An arginine on one strand of the target formed the only salt bridge in the starting complex, beside a stretch of nonpolar side chains and a loop bearing two leucines. The target was a secretion system C-terminal sorting domain-containing protein from Bacteroidota, and the binder was a nanobody. Every structure and binding outcome here was computed, and none was tested at the bench.

Target sequence: MTPLISANNLQLNEAPNVFQEKNIDKLSAYPNPLTAKTTITFFSASTQFAVFTVKNLLGKTVYINRVLANPGKNDFIFFKEKLDAGMYIYSIQTDSGIISKRLIIK

Starting nanobody: QVQLQESGGGLVQAGGSLRLSCAASGYTISNSIMGWYRQAPGKEREFVAAIDWDGETNYADSVKGRFTISRDNAKNTVYLQMNSLKPEDTAVYYCAAVNLRGGLRYYWGQGTQVTVSS

The two are predicted to dock like this:
Amino acid sequence: MTPLISANNLQLNEAPNVFQEKNIDKLSAYPNPLTAKTTITFFSASTQFAVFTVKNLLGKTVYINRVLANPGKNDFIFFKEKLDAGMYIYSIQTDSGIISKRLIIK
Amino acid sequence: QVQLQESGGGLVQAGGSLRLSCAASGYTISNSIMGWYRQAPGKEREFVAAIDWDGETNYADSVKGRFTISRDNAKNTVYLQMNSLKPEDTAVYYCAAVNLRGGLRYYWGQGTQVTVSS
Repeated sequence: MTPLISANNLQLNEAPNVFQEKNIDKLSAYPNPLTAKTTITFFSASTQFAVFTVKNLLGKTVYINRVLANPGKNDFIFFKEKLDAGMYIYSIQTDSGIISKRLIIK
Repeated sequence: QVQLQESGGGLVQAGGSLRLSCAASGYTISNSIMGWYRQAPGKEREFVAAIDWDGETNYADSVKGRFTISRDNAKNTVYLQMNSLKPEDTAVYYCAAVNLRGGLRYYWGQGTQVTVSS
């Protein structure tokens, strides 16, 4: 039914955090648009598992992988493989939240 | 309260044109990916066209060269110009907004019927 989970649909305590850095930050993909592959980069405040997804514009997950993040900058390569050219959404999700960006595959 | 309202559907002869509009209220479209989707009876909803905040567009292969998506941020409205219509384009057309701020969220309109007669 609803193929995606929005952070804005949460019924949770606000955890405002004067001294809390964002747990995951600075998500980017380069190159974007990508032709065959792109490097996904993000910042993690801690050692933790993160779930990387790519979704199409209908909200269907077309790629999912679990990555182990280290403190600081993390990167890995994403290959388009069988995905058609088009506009997609890529995300990094942890227990503390989700960050999403637009991805264009040529 | 977010609402997307489609208009402009109707009955048209093959080869004809229609222009769909989607007006948003309670939501500012300027920072969203706006899209058109369609669903024919007995089929799954499919992607038609999208336009992002930079004006980059993406089209389904079946409509390339015939359909054009555009938006007017001042009117908070997105459009789909459909030319050279075919009976296969008959469907309910839905507008959607994809909001990436604070996560990932979709807003959907209620749809407008397009019927293309041969």

Numbering runs sequentially along each chain, without an antibody scheme. The arginine, target R102, lay among strand residues that included M87 and I89, while the loop ran from N56 to G59. The nanobody met the strands mainly with its CDR loops, and the target loop with framework Y37 and F47 and CDR3 Y106. Each candidate carried one nanobody mutation and was compared with the incumbent, the best design up to that point.

## Candidate 1: R101L

With the starting design as the baseline, R101L left predicted affinity about level. Neither arginine nor leucine at this CDR3 position made steady contact with the target. Nearby, binder G103 lost its backbone hydrogen bond to target S100, at no evident cost. The mutation was not kept.

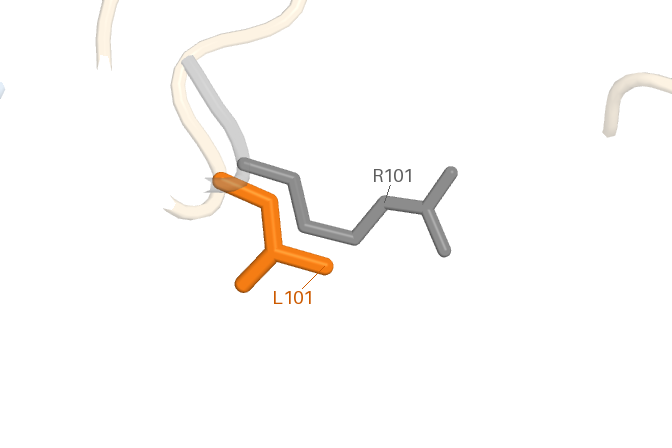
R101L, with no target residue near enough to draw; close-ups show the old side chain in gray, the new in orange and target residues in blue. Here and below, any dashes link polar atoms that lie close in one sampled model; the text follows the consensus of the predictions, so the two can differ.

## Candidate 2: I33Y

The I33Y variant showed sharply reduced binding in the prediction. In CDR1, I33 had rested against target M87 and R102, whereas the tyrosine variant could not be docked with confidence. A large, rigid ring probably did not fit where the compact isoleucine had.

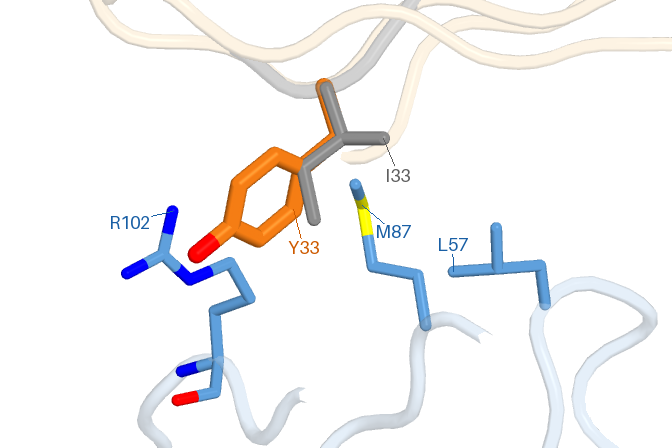
I33Y laid onto the incumbent's pose, with target L57, M87 and R102.

## Candidate 3: W53R

In terms of predicted binding, W53R was a long step backward. CDR2's W53 had lain against target R102, and no reliable complex emerged without it. Aromatic rings pair well with arginine's flat, charged tip, so the mutation likely traded a favorable partner for a repulsive one.

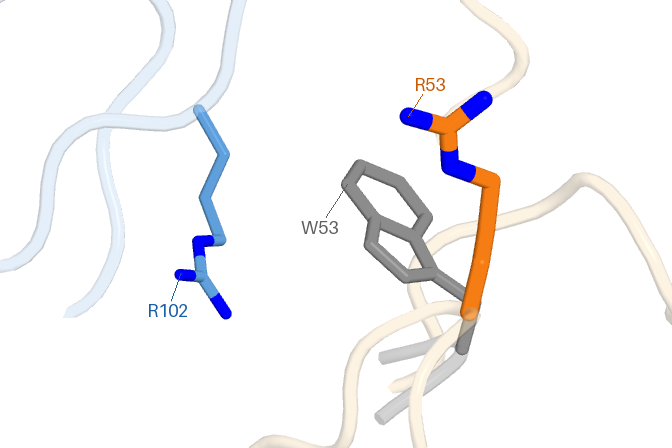
W53R beside target R102.

## Candidate 4: N58H

Modelled with the target, the N58H variant seemed no different as a binder. N58, in CDR2, had touched target G86 and M87 and hydrogen-bonded to the M87 backbone. Histidine kept only the G86 contact, and the pose shifted. The contacts did not explain why this cost so little. The starting design remained the incumbent.

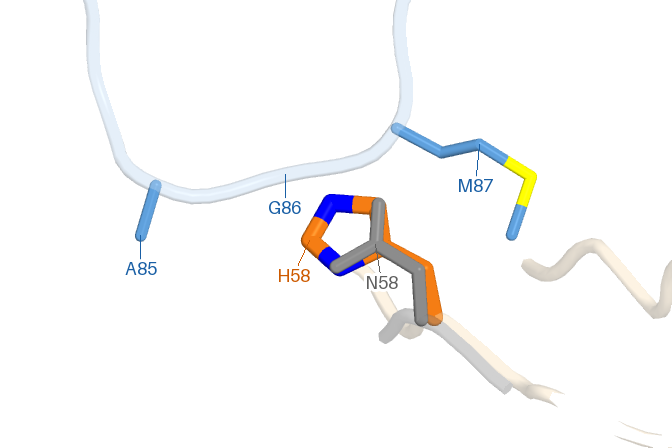
N58H with target A85, G86 and M87.

## Candidate 5: D52L

Against the incumbent, D52L greatly lowered predicted affinity. D52, in CDR2, had supplied the salt bridge to target R102 while also contacting M87. Leucine is similar in size but cannot pair with a charge, which may explain why no dependable pose was found.

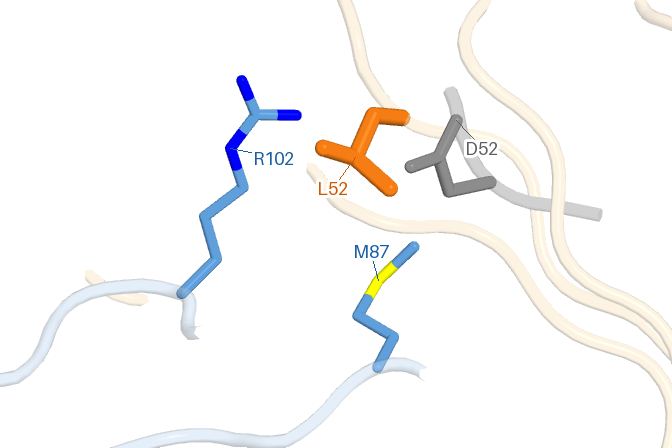
D52L with target M87 and R102.

## Candidate 6: L100I

The L100I variant showed reduced binding in the model. From CDR3, L100 had spanned target I89, S100, K101 and R102, but isoleucine missed R102 and the pose moved. Binder V98 gained contact with target I89, while two hydrogen bonds disappeared: binder G103 to target S100, and binder Y106 to the target L57 backbone. Isoleucine branches closer to the main chain, so shape apparently mattered as well as hydrophobicity.

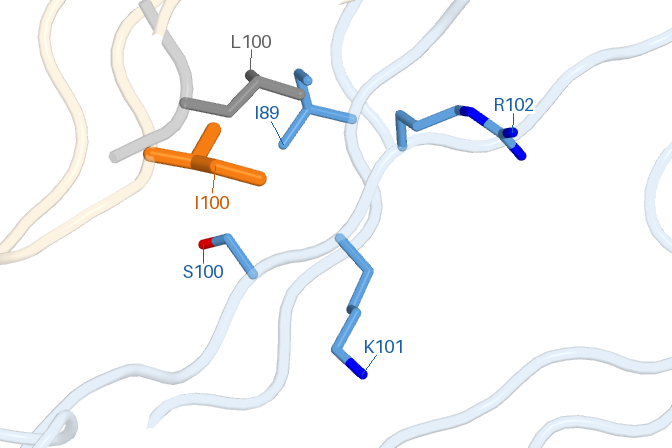
L100I with target I89, S100, K101 and R102.

## Candidate 7: D52R

For computed binding, D52R was a major setback. The aspartate's salt bridge gave way to a positive charge facing target R102, and the complex could not be modelled convincingly. Together with D52L, this suggested that the position needed its negative charge.

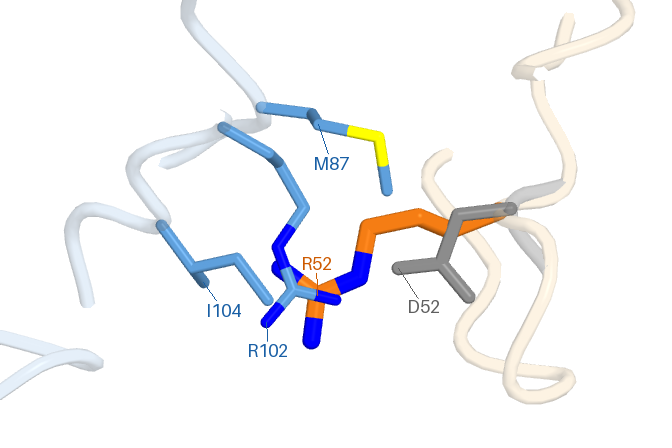
D52R laid onto the incumbent's pose, with target M87, R102 and I104.

## Candidate 8: L100R

In the modelled complex, L100R appeared to be a far weaker binder, with no trustworthy pose. A long, charged side chain had replaced leucine between nonpolar target I89 and positive K101 and R102. It presumably spoiled the fit that isoleucine had already disturbed, and added repulsion.

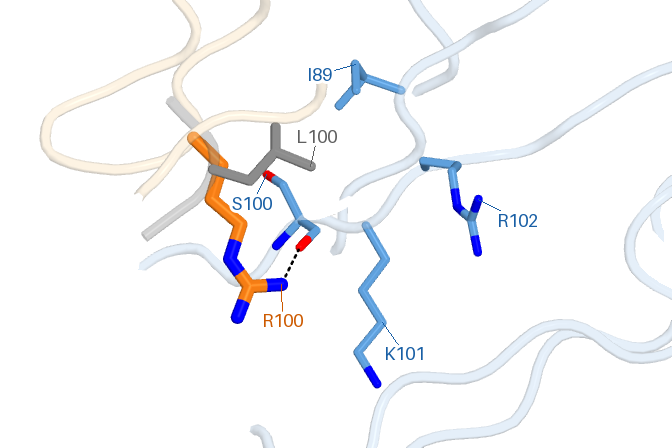
L100R with target I89, S100, K101 and R102.

## Candidate 9: Y106R

Relative to the incumbent, Y106R lowered predicted affinity. Y106 had packed against target L57 and G59 and hydrogen-bonded to both backbones. Arginine only grazed that loop, and binder L104 lost contact with target K55. A flexible chain seemed a poor substitute for a ring that held its hydroxyl in place.

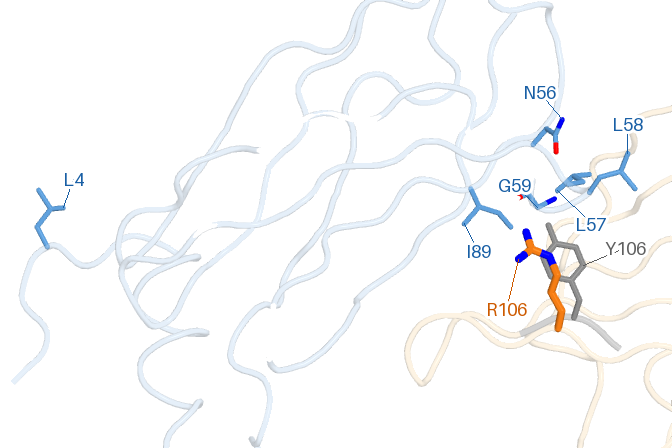
Y106R with the target loop N56 to G59 and nearby I89.

## Candidate 10: N58D

The N58D variant showed improved binding in the prediction. Aspartate made the same contacts as asparagine, touching target G86 and M87 and hydrogen-bonding to the M87 backbone, so the contacts did not account for the gain. A carboxylate may accept that bond more strongly, or suit a face rich in lysine and arginine. N58D was carried forward in the new incumbent.

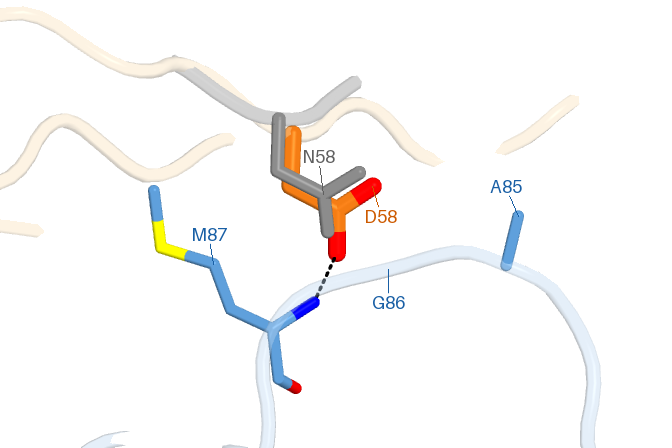
N58D with target A85, G86 and M87.

## Candidate 11: V98G

In predicted binding, V98G fell far behind the N58D incumbent. V98 had only brushed target I89, yet the glycine variant had no credible pose. So light a contact could hardly explain the loss; valine may instead have braced the base of CDR3, which glycine would loosen.

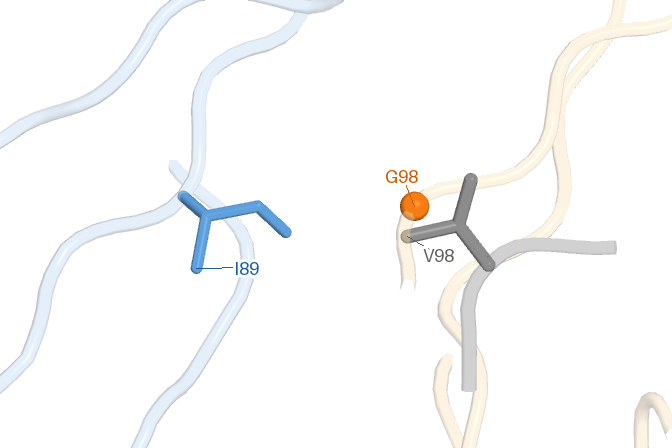
V98G beside target I89.

## Candidate 12: A50M

Modelled against the target, A50M looked like a much weaker binder. A50, in CDR2, had sat just within reach of target L57 and M87, and with methionine the nanobody could not be placed reliably. The gap was probably too small for a longer side chain.

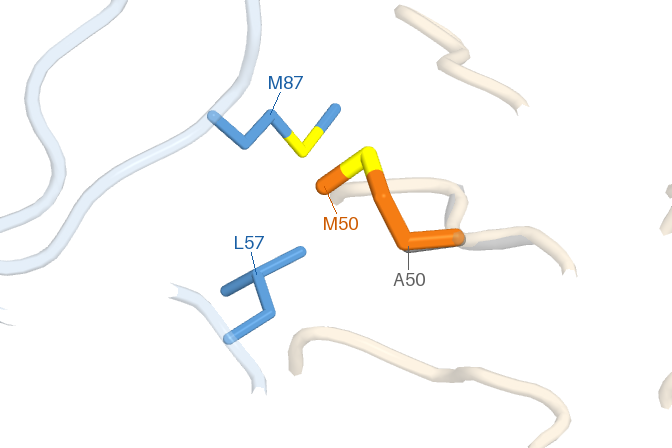
A50M laid onto the incumbent's pose, with target L57 and M87.

## Candidate 13: A50I

With the incumbent as the baseline, A50I cut predicted affinity steeply. Isoleucine did pack against target L57 and M87, and binder Y106 gained contact with target L58. However, binder I33 and L100 both lost target R102, and binder D52 lost target M87. As with methionine, extra bulk seemed to be the problem: filling one gap can pry neighboring contacts apart.

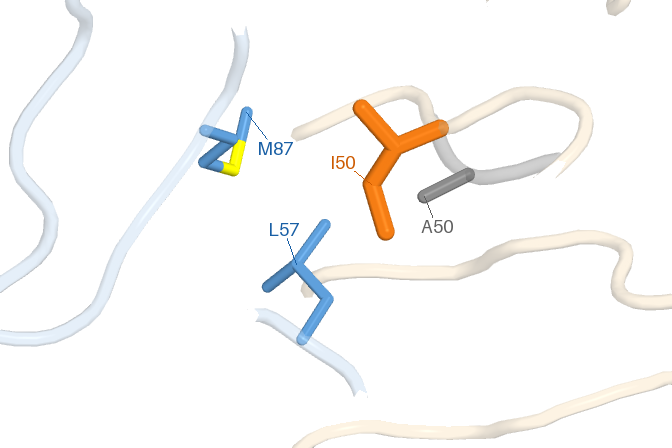
A50I with target L57 and M87.

## Candidate 14: I33F

The I33F variant showed greatly reduced binding in the model. In this incumbent I33 packed against target R102, and phenylalanine left the pose uncertain. Since phenylalanine lacks tyrosine's hydroxyl, the ring itself was the likely obstacle for both.

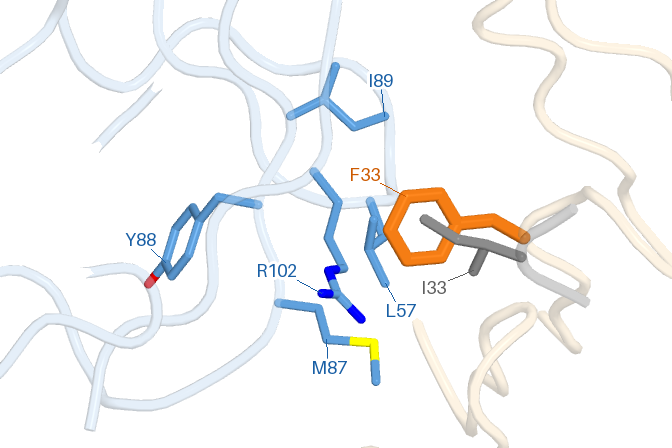
I33F with target L57, M87, Y88, I89 and R102.

## Candidate 15: I33Y

Now combined with N58D, I33Y was again a large step backward in predicted binding. Replacing the isoleucine that touched target R102 once more yielded no reliable complex. The change at binder position 58 had apparently made no room for a ring here.

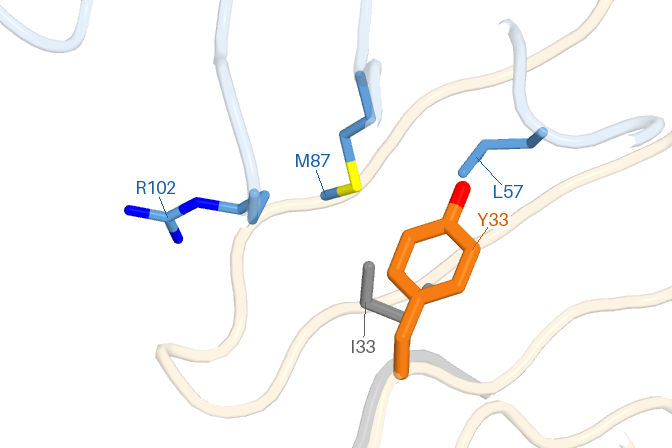
I33Y laid onto the N58D design's pose, with target L57, M87 and R102.

## Candidate 16: I33M

As modelled, the I33M variant seemed a far weaker binder. Methionine still reached target R102, but binder D52 lost target M87, binder L100 lost target R102, and binder G103 lost its hydrogen bond to target S100. With both rings and a flexible chain faring badly, isoleucine's compact shape was probably what let its neighbors settle.

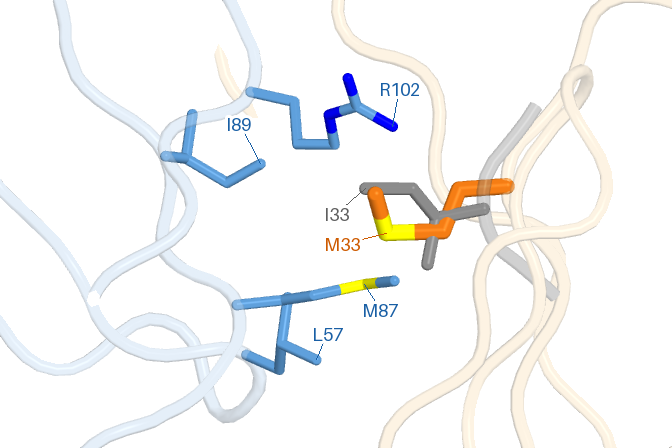
I33M with target L57, M87, I89 and R102.

## Candidate 17: Y106K

Measured against the incumbent's prediction, Y106K lowered computed affinity drastically. Tyrosine's packing and hydrogen bonds at target L57 and G59 gave way to a complex too uncertain to interpret. Like arginine, lysine presumably could not reproduce the ring's hold on the loop.

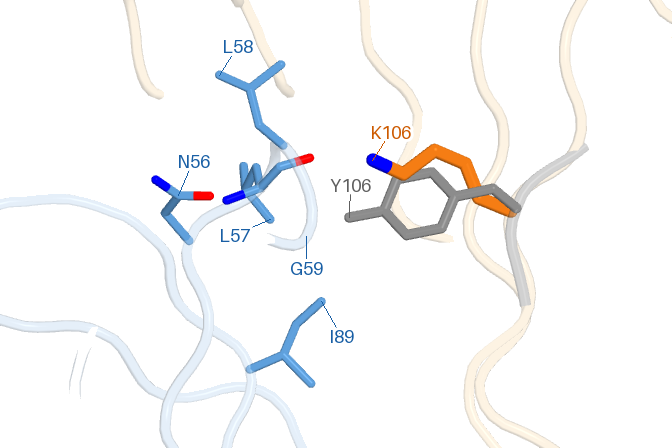
Y106K laid onto the incumbent's pose, with target N56 to G59 and I89.

## Candidate 18: E56I

The E56I variant showed improved predicted binding. In CDR2, E56 had touched target I104; isoleucine kept that contact and added target M87. Both partners are nonpolar, so a hydrocarbon side chain plausibly suited them better than a carboxylate. E56I was kept.

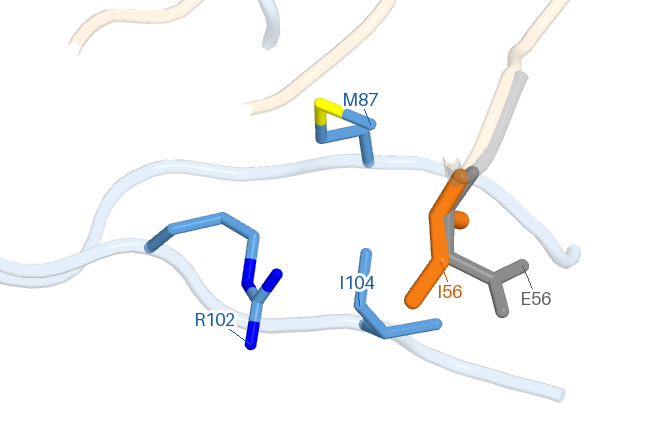
E56I with target M87, R102 and I104.

## What the predictions favor

The best design overall was N58D+E56I, predicted to bind far better than the start, with a confidently modelled interface.

Final nanobody: QVQLQESGGGLVQAGGSLRLSCAASGYTISNSIMGWYRQAPGKEREFVAAIDWDGITDYADSVKGRFTISRDNAKNTVYLQMNSLKPEDTAVYYCAAVNLRGGLRYYWGQGTQVTVSS

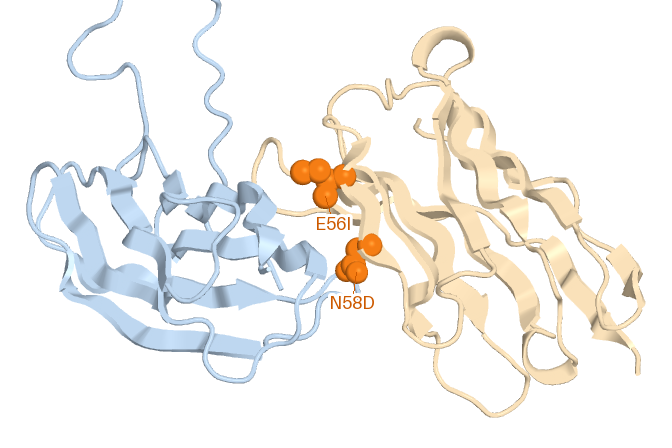
The whole final complex, with the target in pale blue, the nanobody in pale orange and the side chains that differ from the start as orange spheres.

Around target R102, the predictions favored an aspartate at binder position 52, a tryptophan at 53, and precisely shaped nonpolar side chains, I33 and L100. Binder D54 added a second salt bridge to R102 in the final model, though it was never varied. Near target M87, they favored binder D58 at the backbone and nonpolar I56 reaching across to target I104.

At the target's leucine loop, the preferred residue was binder Y106, combining packing with backbone hydrogen bonds. Framework Y37 and F47 also met this loop, and binder L104 lay against target K55 and I89, but these three went untested.

The predictions argued against positive charge at binder positions 52, 53, 100 and 106, and against removing the charge at 52. They also disfavored reshaping I33 or L100, enlarging A50 and trimming V98 to glycine, even though those last two residues made only the lightest contact with the target.